# Fitting a nanobody to the sheet face of an HMA domain

A protein surface that mixes charged and nonpolar groups poses a problem of balance. A binder has to cover the nonpolar atoms while replacing the hydrogen bonds that the polar ones would otherwise make with water. The target here, an HMA domain-containing protein from Hyphomicrobiales, presents such a surface across its β-strands and the adjoining helical and loop segments.

Target sequence: MTTDKIEVTIRIDKKEARSLGEVVGDLKLKGLEQVQSHERFMIVNGTVNPDALDALRAVKGVASVRKDVAYKPQAN

Starting nanobody (VHH): EVQLVESGGGLVQPGGSLRLSCAASGSIFGINVMAWYRQAPGKGRELVAGIDKTGIKDYADSVKGRFTISRDNAKNTLYLQMNSLRPEDTAVYYCAFFRLLGRRQLMFRYWGQGTLVTVSS

A model of the two together, with the target as the first chain:
């Protein structure tokens, strides 16, 4: 059984009345860690147990949650 | 898809300047936001600066006034001009492009490999 945490990109609804900080607070309560926020662009990144994806999606103001695309680094 | 290659890192003395570039190849359809992140040894990755397709920019407080993000739409290249560099700016710098696609407007994040910036006497 694999229990790895995954990186996610979360888009916040631009029509959300709550501040990004309030939405992020709720996301952290649902297990989001290593949070990085683009307040101006309403994007939140972080890591989470895959079992919590639906809980993140249920947070008011969350427009989408997507696992980051794995991309092989290009050698210089 | 899209491939991102960072360049411009190196060793520089405190107070110096560097200009980072991130060249995108492949499809840029749907790219909405482009950003620079950095990760110092033993620390978490942090957002440095972002710019959207309309040219609106945002910066972390720690770099505001010293760093300038910009893009060249014709070349699909993202830049970070770093002035007044400090030892605490030492990190691997990564560019990231965010693509918005589909009816549900899913946001995909694509990473580059990173370029090392060392600020040391």
């Amino acid at each position: 059984m694999t229990t790895d945490k995954i990186e996610v990109t979360i888009r916040i609804d631009k029509k959300e009345a709550r501040s990004l900080g309030e939405v992020v607070g709720d996301l952290k309560l649902k297990g989001l860690e290593q949070v990085q926020s683009h307040e101006r662009f309403m994007i939140v990144n972080g890591t989470v147990n895959p079992d919590a994806l639906d809980a993140l999606r249920a947070v008011k103001g969350v427009a989408s949650v997507r696992k980051d695309v794995a991309y092989k680094p290009q050698a210089n | 898809e899209v491939q991102l290659v960072e360049s411009g890192g190196g060793l520089v003395q405190p107070g110096g300047s560097l200009r980072l570039s991130c060249a995108a190849s492949g499809s840029i359809f749907g790219i909405n936001v482009m950003a620079w992140y950095r990760q110092a040894p033993g620390k978490g990755r942090e957002l440095v600066a972002g710019i959207d397709k309309t040219g609106i920019k945002d910066y972390a407080d720690s770099v505001k006034g010293r760093f300038t993000i910009s893009r060249d739409n014709a070349k699909n290249t993202l830049y970070l001009q770093m002035n007044s560099l400090r030892p605490e700016d030492t990190a691997v710098y990564y560019c990231a492009f965010f693509r918005l696609l589909g009816r549900r407007q899913l946001m995909f994040r694509y990473w580059g490999q990173g370029t090392l910036v060392t600020v040391s006497s």

All structures and effects on binding are estimates from a structure prediction model, presumably sensible but never measured. Residues are numbered sequentially along each chain, not by an antibody scheme. Each variant is made from, and compared with, the best design so far, called the reference. The first reference is the starting nanobody, which has no reliably predicted position on the target.

## D52Y and D58Y

Replacing the binder's CDR2 residues Asp52 and Asp58 with tyrosine is predicted to be harmful. Two small acidic side chains become large neutral rings, but neither design docks convincingly, so no contact explains the loss.

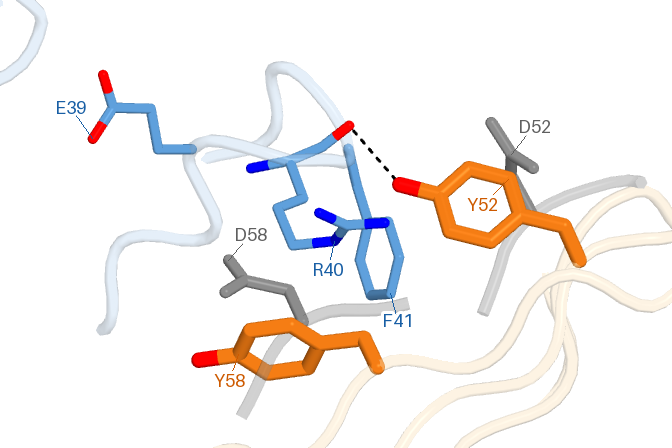
D52Y and D58Y with target Glu39, Arg40 and Phe41, showing old side chains in gray, new ones in orange and target residues in blue. Here and below, any dashes link polar atoms that lie close in one sampled model; the text follows the consensus of the predictions, so the two can differ.

## F98D

The CDR3 mutation F98D ranks lower than the reference. It exchanges an aromatic ring for a carboxylate, which is generally costly to bury, although without a dependable pose for either design this explanation is conjecture.

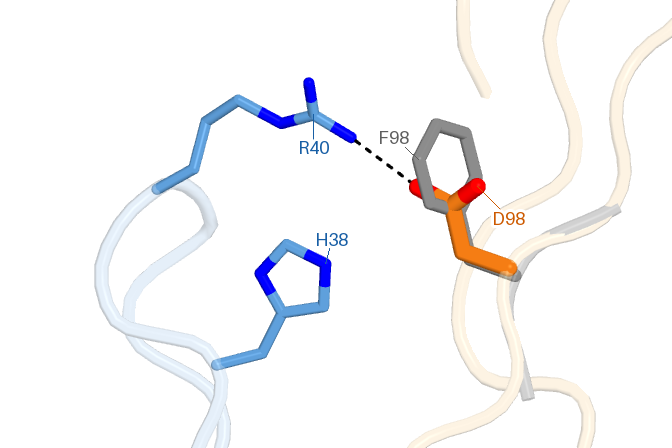
F98D with target His38 and Arg40, the old binder superimposed on the new pose.

## A35S and R109K

Together, A35S in CDR1 and R109K in CDR3 leave the ranking about the same. Both are conservative, one adding a hydroxyl and the other preserving a positive charge. The binder's placement is still uncertain, and neither is kept.

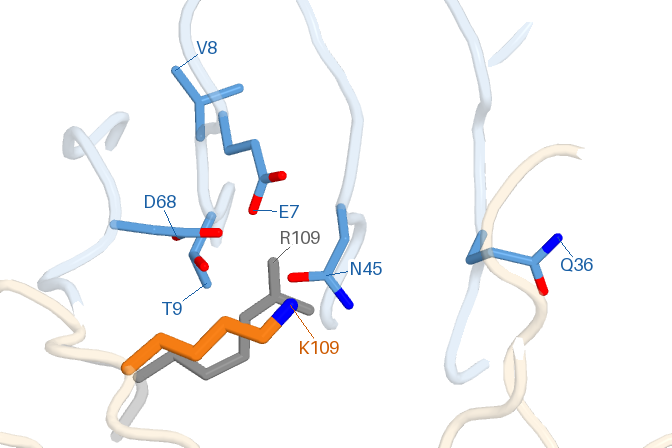
R109K with target Glu7, Asn45 and Asp68.

## D52E and R109Y

The variant carrying D52E and R109Y ranks lower. The CDR2 acid grows by a methylene group, while CDR3 trades a positive charge for a phenol. With no settled interface to inspect, the cause remains open.

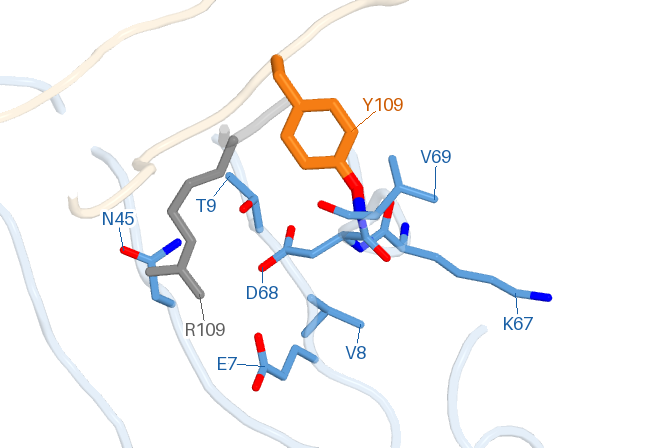
R109Y with target Glu7, Asn45, Asp68 and Val69.

## G50E and L106V

Combining G50E in CDR2 with L106V in CDR3 is predicted to boost binding, and this variant becomes the reference. The nanobody now adopts a well-defined pose. Its Glu50 hydrogen-bonds to target His38 and rests against both that ring and Phe41, reaching where glycine has no side chain to offer. Binder Val106 lies against target Ser64 and Arg66. The two may anchor separate parts of the site, but their individual contributions cannot be distinguished.

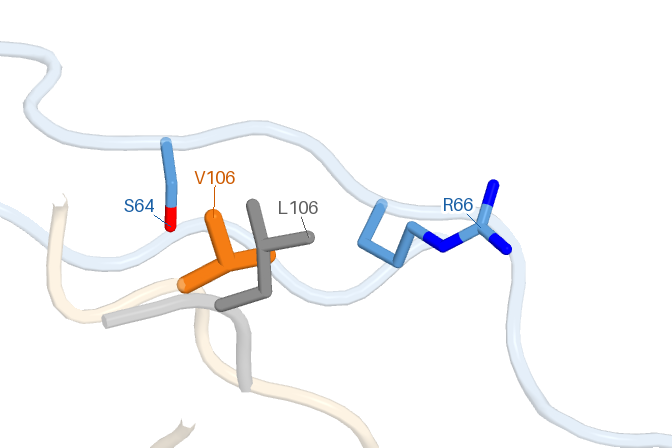
L106V with target Ser64 and Arg66.

## I28T

The CDR1 mutation I28T ranks higher and is carried forward. Neither isoleucine nor the smaller, more polar threonine makes a persistent contact with the target. Elsewhere, binder framework residue Trp111 comes to rest against target Asp68. The benefit is therefore probably indirect, perhaps arising from a change in how the loops sit.

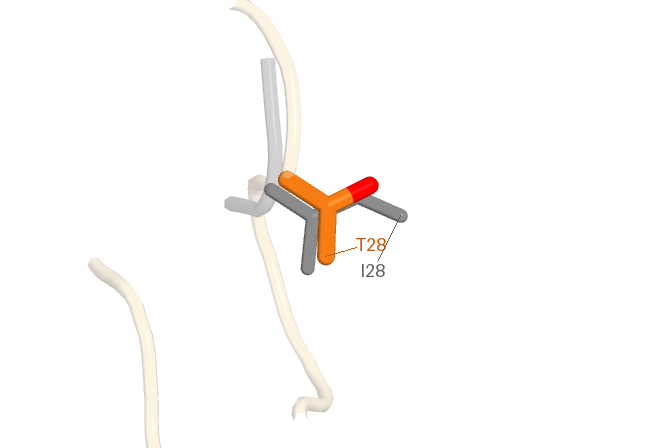
I28T, with no target residue close enough to be drawn.

## Y110R

Y110R in CDR3 is predicted to diminish binding sharply. In the reference, binder Tyr110 lies against target Val69, whereas the arginine variant has no reliable pose. A flat aromatic ring is plausibly a better cover for valine's methyl groups than a flexible, charged side chain.

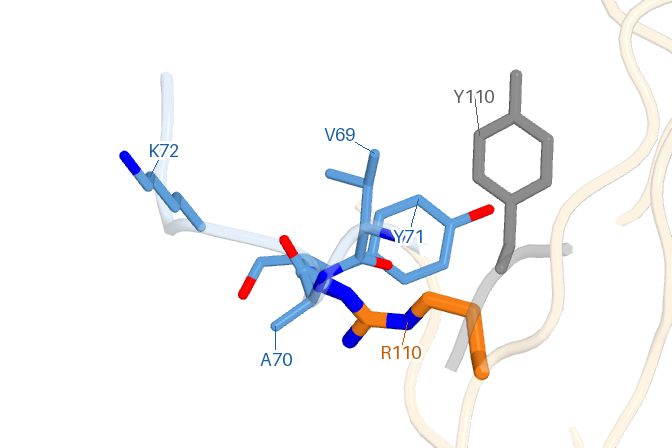
Y110R with target Val69, Ala70, Tyr71 and Lys72.

## F98L and V106G

With F98L and V106G, both in CDR3, the design ranks far lower. Binder Phe98 normally contacts target Thr9 and Ile43, and Val106 meets target Ser64 and Arg66. Both mutations remove nonpolar surface, and glycine also loosens the backbone. Either change could explain why the variant no longer docks in a defined way.

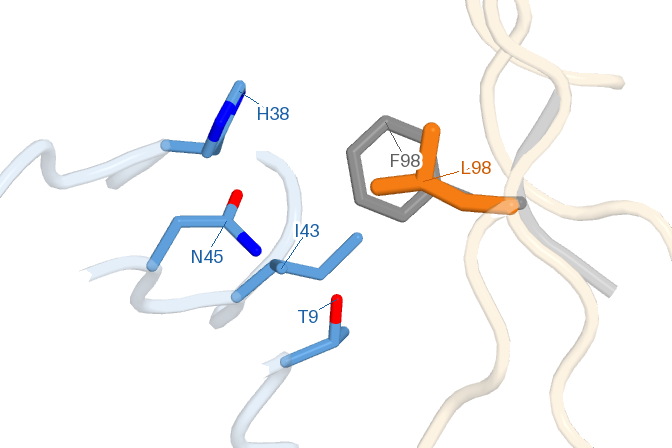
F98L superimposed on the reference pose, with target Thr9, His38, Ile43 and Asn45.

## F108T

The CDR3 mutation F108T is predicted to be very helpful and gives the new reference. Binder Thr108 leans on target Arg66 as the phenylalanine does, while framework Leu47 loses its contact with target His38. These contacts do not account for so large a gain. One possibility is that a small, polar, β-branched residue fits better beside the arginine and favors an extended backbone.

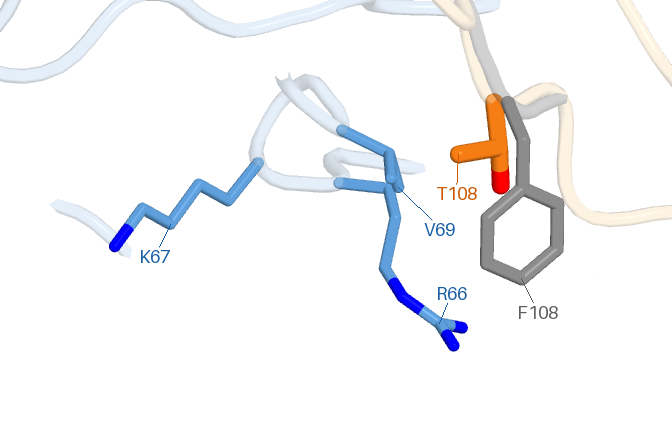
F108T with target Arg66, Lys67 and Val69.

## M107D and R109L

Introducing M107D and R109L into CDR3 is predicted to be very harmful. In the reference, binder Met107 lies across target Thr9, Arg11 and Ile43 and makes a backbone hydrogen bond to Ser64. Binder Arg109 forms a salt bridge with target Asp68, a hydrogen bond to Asn45 and a main-chain pairing with Val69. The variant puts charge where there was nonpolar packing and hydrocarbon where there was an ion pair. Either mismatch could underlie the loss of a defined pose.

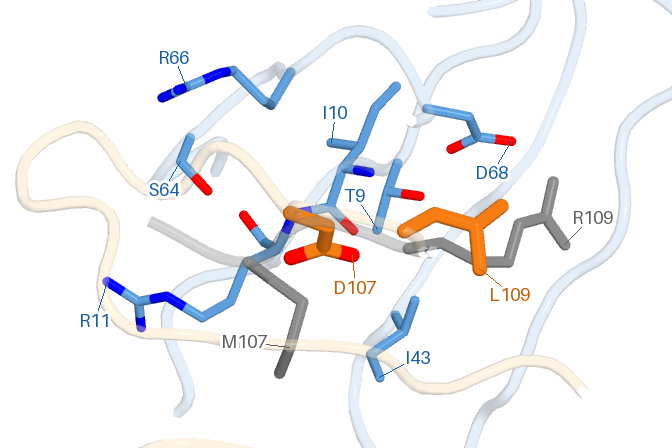
M107D and R109L superimposed on the reference pose, with target Thr9, Arg11, Ile43 and Asp68.

## R109Q and Y110K

The neighboring mutations R109Q and Y110K rank far below the reference. Glutamine can still form hydrogen bonds but cannot balance the charge of target Asp68, and lysine offers no ring to target Val69. The pose becomes uncertain, and this pair does not reveal which loss matters more.

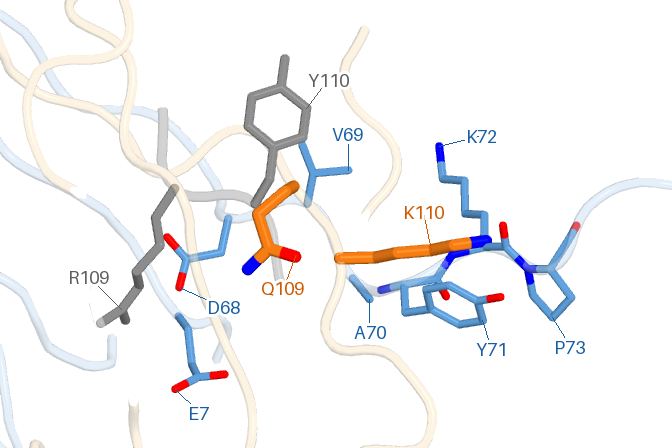
R109Q and Y110K superimposed on the reference pose, with target Glu7, Asp68, Val69 and Tyr71.

## T108W and R109K

A large drop in predicted binding follows T108W with R109K. Tryptophan returns aromatic bulk to the position beside target Arg66, where threonine already outranks phenylalanine. Lysine keeps the charge of binder Arg109 but lacks the branched guanidinium that may let it engage target Asn45 and Asp68 together. Both could contribute to the variant's failure to settle on the target.

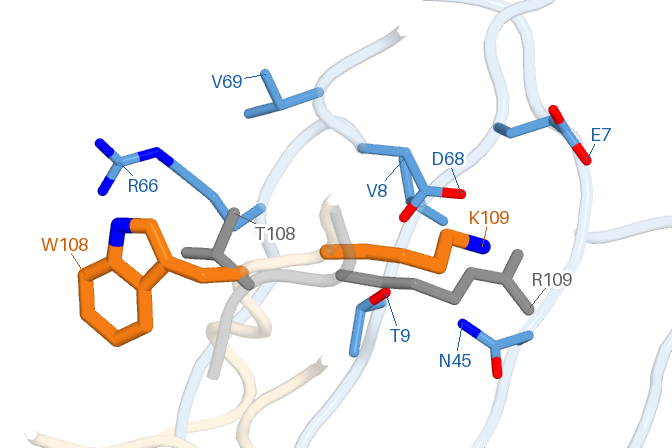
T108W and R109K superimposed on the reference pose, with target Asn45, Arg66, Asp68 and Val69.

## Y110K

On its own, Y110K ranks far lower. The tyrosine that covers target Val69 is gone, and the binder again lacks a trustworthy placement. Lysine and arginine have now each failed here in isolation, suggesting that the position needs its ring, tolerates positive charge poorly, or both.

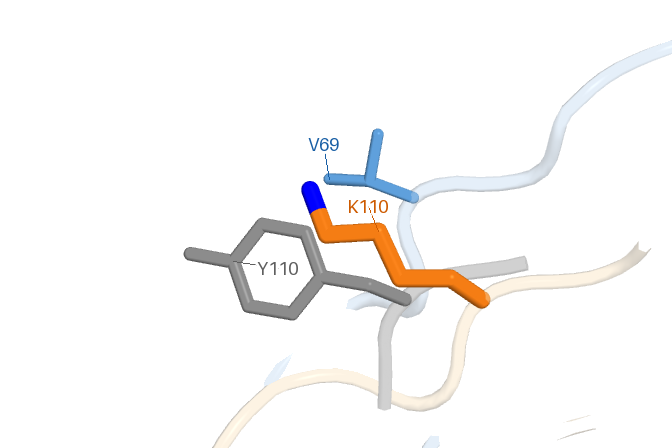
Y110K with target Val69.

## R109E

The charge reversal R109E is predicted to diminish binding greatly. In the reference arrangement, glutamate would face target Asp68 with a like charge, turning a salt bridge into a probable repulsion. The defined pose disappears with this single mutation, which points to binder Arg109 itself as important.

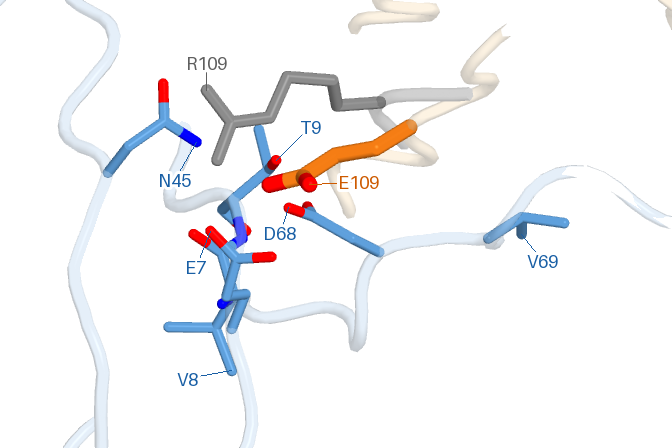
R109E superimposed on the reference pose, with target Glu7, Asn45, Asp68 and Val69.

## Q105K

Q105K in CDR3 is predicted to be harmless but brings no clear gain, so the reference keeps glutamine. Both residues hydrogen-bond to target Arg11 through the binder's backbone. A main-chain interaction can survive a change of side chain, which probably explains the tolerance.

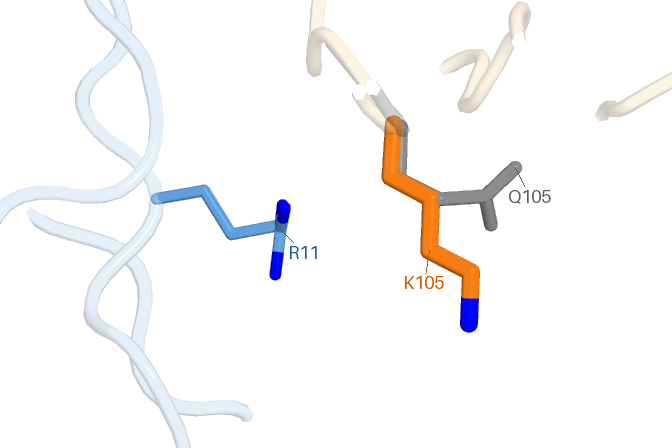
Q105K with target Arg11.

## M107F

The M107F variant ranks far lower. Phenylalanine still touches target Arg11 and Ile43, but gives up methionine's contact with Thr9 and the backbone hydrogen bond to Ser64. Binder Leu47 and Thr108 also part from target Gln36 and Arg66, respectively. A new hydrogen bond from binder Gln3 to target Gln74 and a salt bridge from binder Asp52 to target Arg40 do not compensate. The rigid ring seems to fit poorly and shift the wider interface.

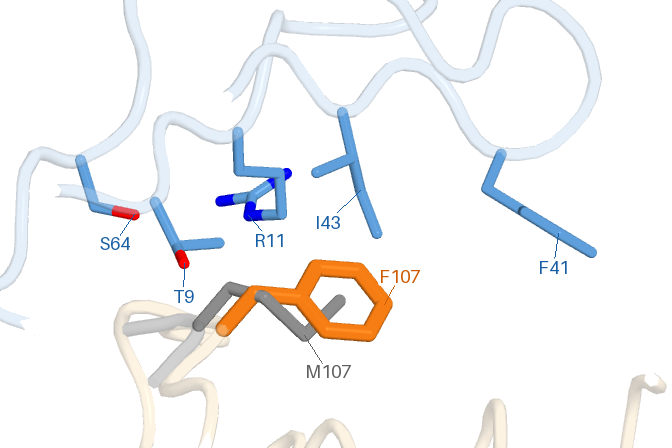
M107F with target Thr9, Arg11, Phe41, Ile43 and Ser64.

## K57D and L100N

Pairing K57D in CDR2 with L100N in CDR3 is predicted to be strongly harmful. Before and after mutation, these positions only graze target Arg40 and Arg11, respectively. The changes appear elsewhere: binder Arg104 and Gln105 lose their backbone hydrogen bonds to target Arg11, and Met107 loses its bond to target Ser64. Gln105 bonds to Ser64 instead, and binder Leu47 regains target His38. This suggests that CDR3 slips along the sheet, though either mutation might be responsible.

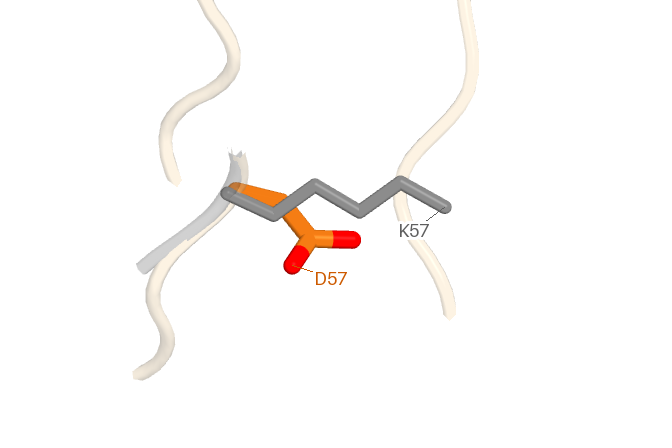
K57D, with no target residue near enough to be shown.

## F98Y and M107L

The CDR3 mutations F98Y and M107L together rank higher, and both are kept. Binder Tyr98 preserves the ring's contacts with target Thr9 and Ile43 and hydrogen-bonds to Asn45, which phenylalanine merely touches. Binder Leu107 retains methionine's contacts with target Thr9, Arg11 and Ile43, along with the backbone bond to Ser64. Binder Ile56 also gains contact with target Phe41. The new hydrogen bond is an appealing explanation, but neither mutation is tested alone.

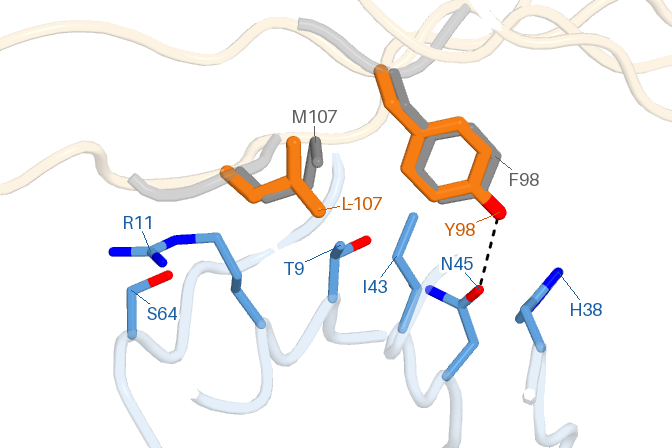
F98Y and M107L with target Thr9, Arg11, Ile43, Asn45 and Ser64.

## The final design and what the target favors

This last variant is the best overall. It carries I28T, G50E, F98Y, L106V, M107L and F108T, ranks far above the starting nanobody and has a confidently predicted interface.

Final sequence: EVQLVESGGGLVQPGGSLRLSCAASGSTFGINVMAWYRQAPGKGRELVAEIDKTGIKDYADSVKGRFTISRDNAKNTLYLQMNSLRPEDTAVYYCAFYRLLGRRQVLTRYWGQGTLVTVSS

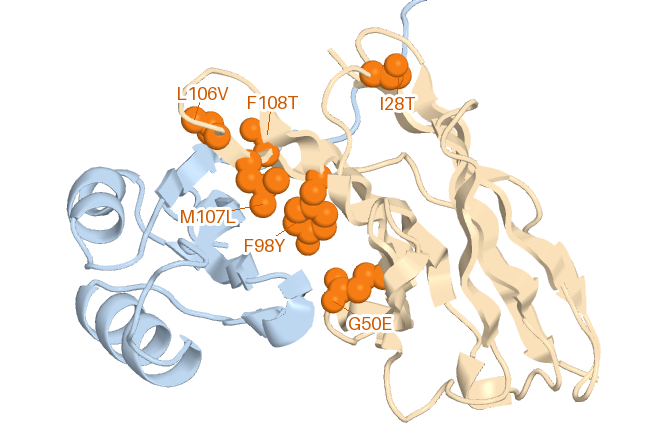
The final complex, with the target in pale blue, the binder in pale orange and side chains that differ from the start as orange spheres.

The predictions favor a binder whose CDR3 carries much of the interface, with backbone hydrogen bonds to target Arg11, Ser64 and Val69. The target's Thr9 and Ile43 are best covered by an aromatic residue at binder position 98 and an aliphatic one at 107, with Tyr98 also bonding to target Asn45. Compact side chains, valine at 106 and threonine at 108, suit target Arg66. Position 109 favors arginine, which in the final design pairs with both target Glu7 and Asp68, and position 110 favors tyrosine against target Val69.

Around this core, binder Glu50 engages target His38 and Phe41, and binder Asp58 pairs with target Arg40. The framework contributes Arg45, Trp111 and Gln113, which meet target Glu7, Asp68 and Tyr71, respectively. Threonine is preferred to isoleucine at binder position 28, away from the interface, and position 105 accepts lysine.

The predictions argue against aromatic bulk at 107 or 108, an acid at 98 or 109, and a basic residue at 110. They also counsel care at peripheral positions such as 57 and 100, where a paired change can disturb the backbone hydrogen bonds of CDR3.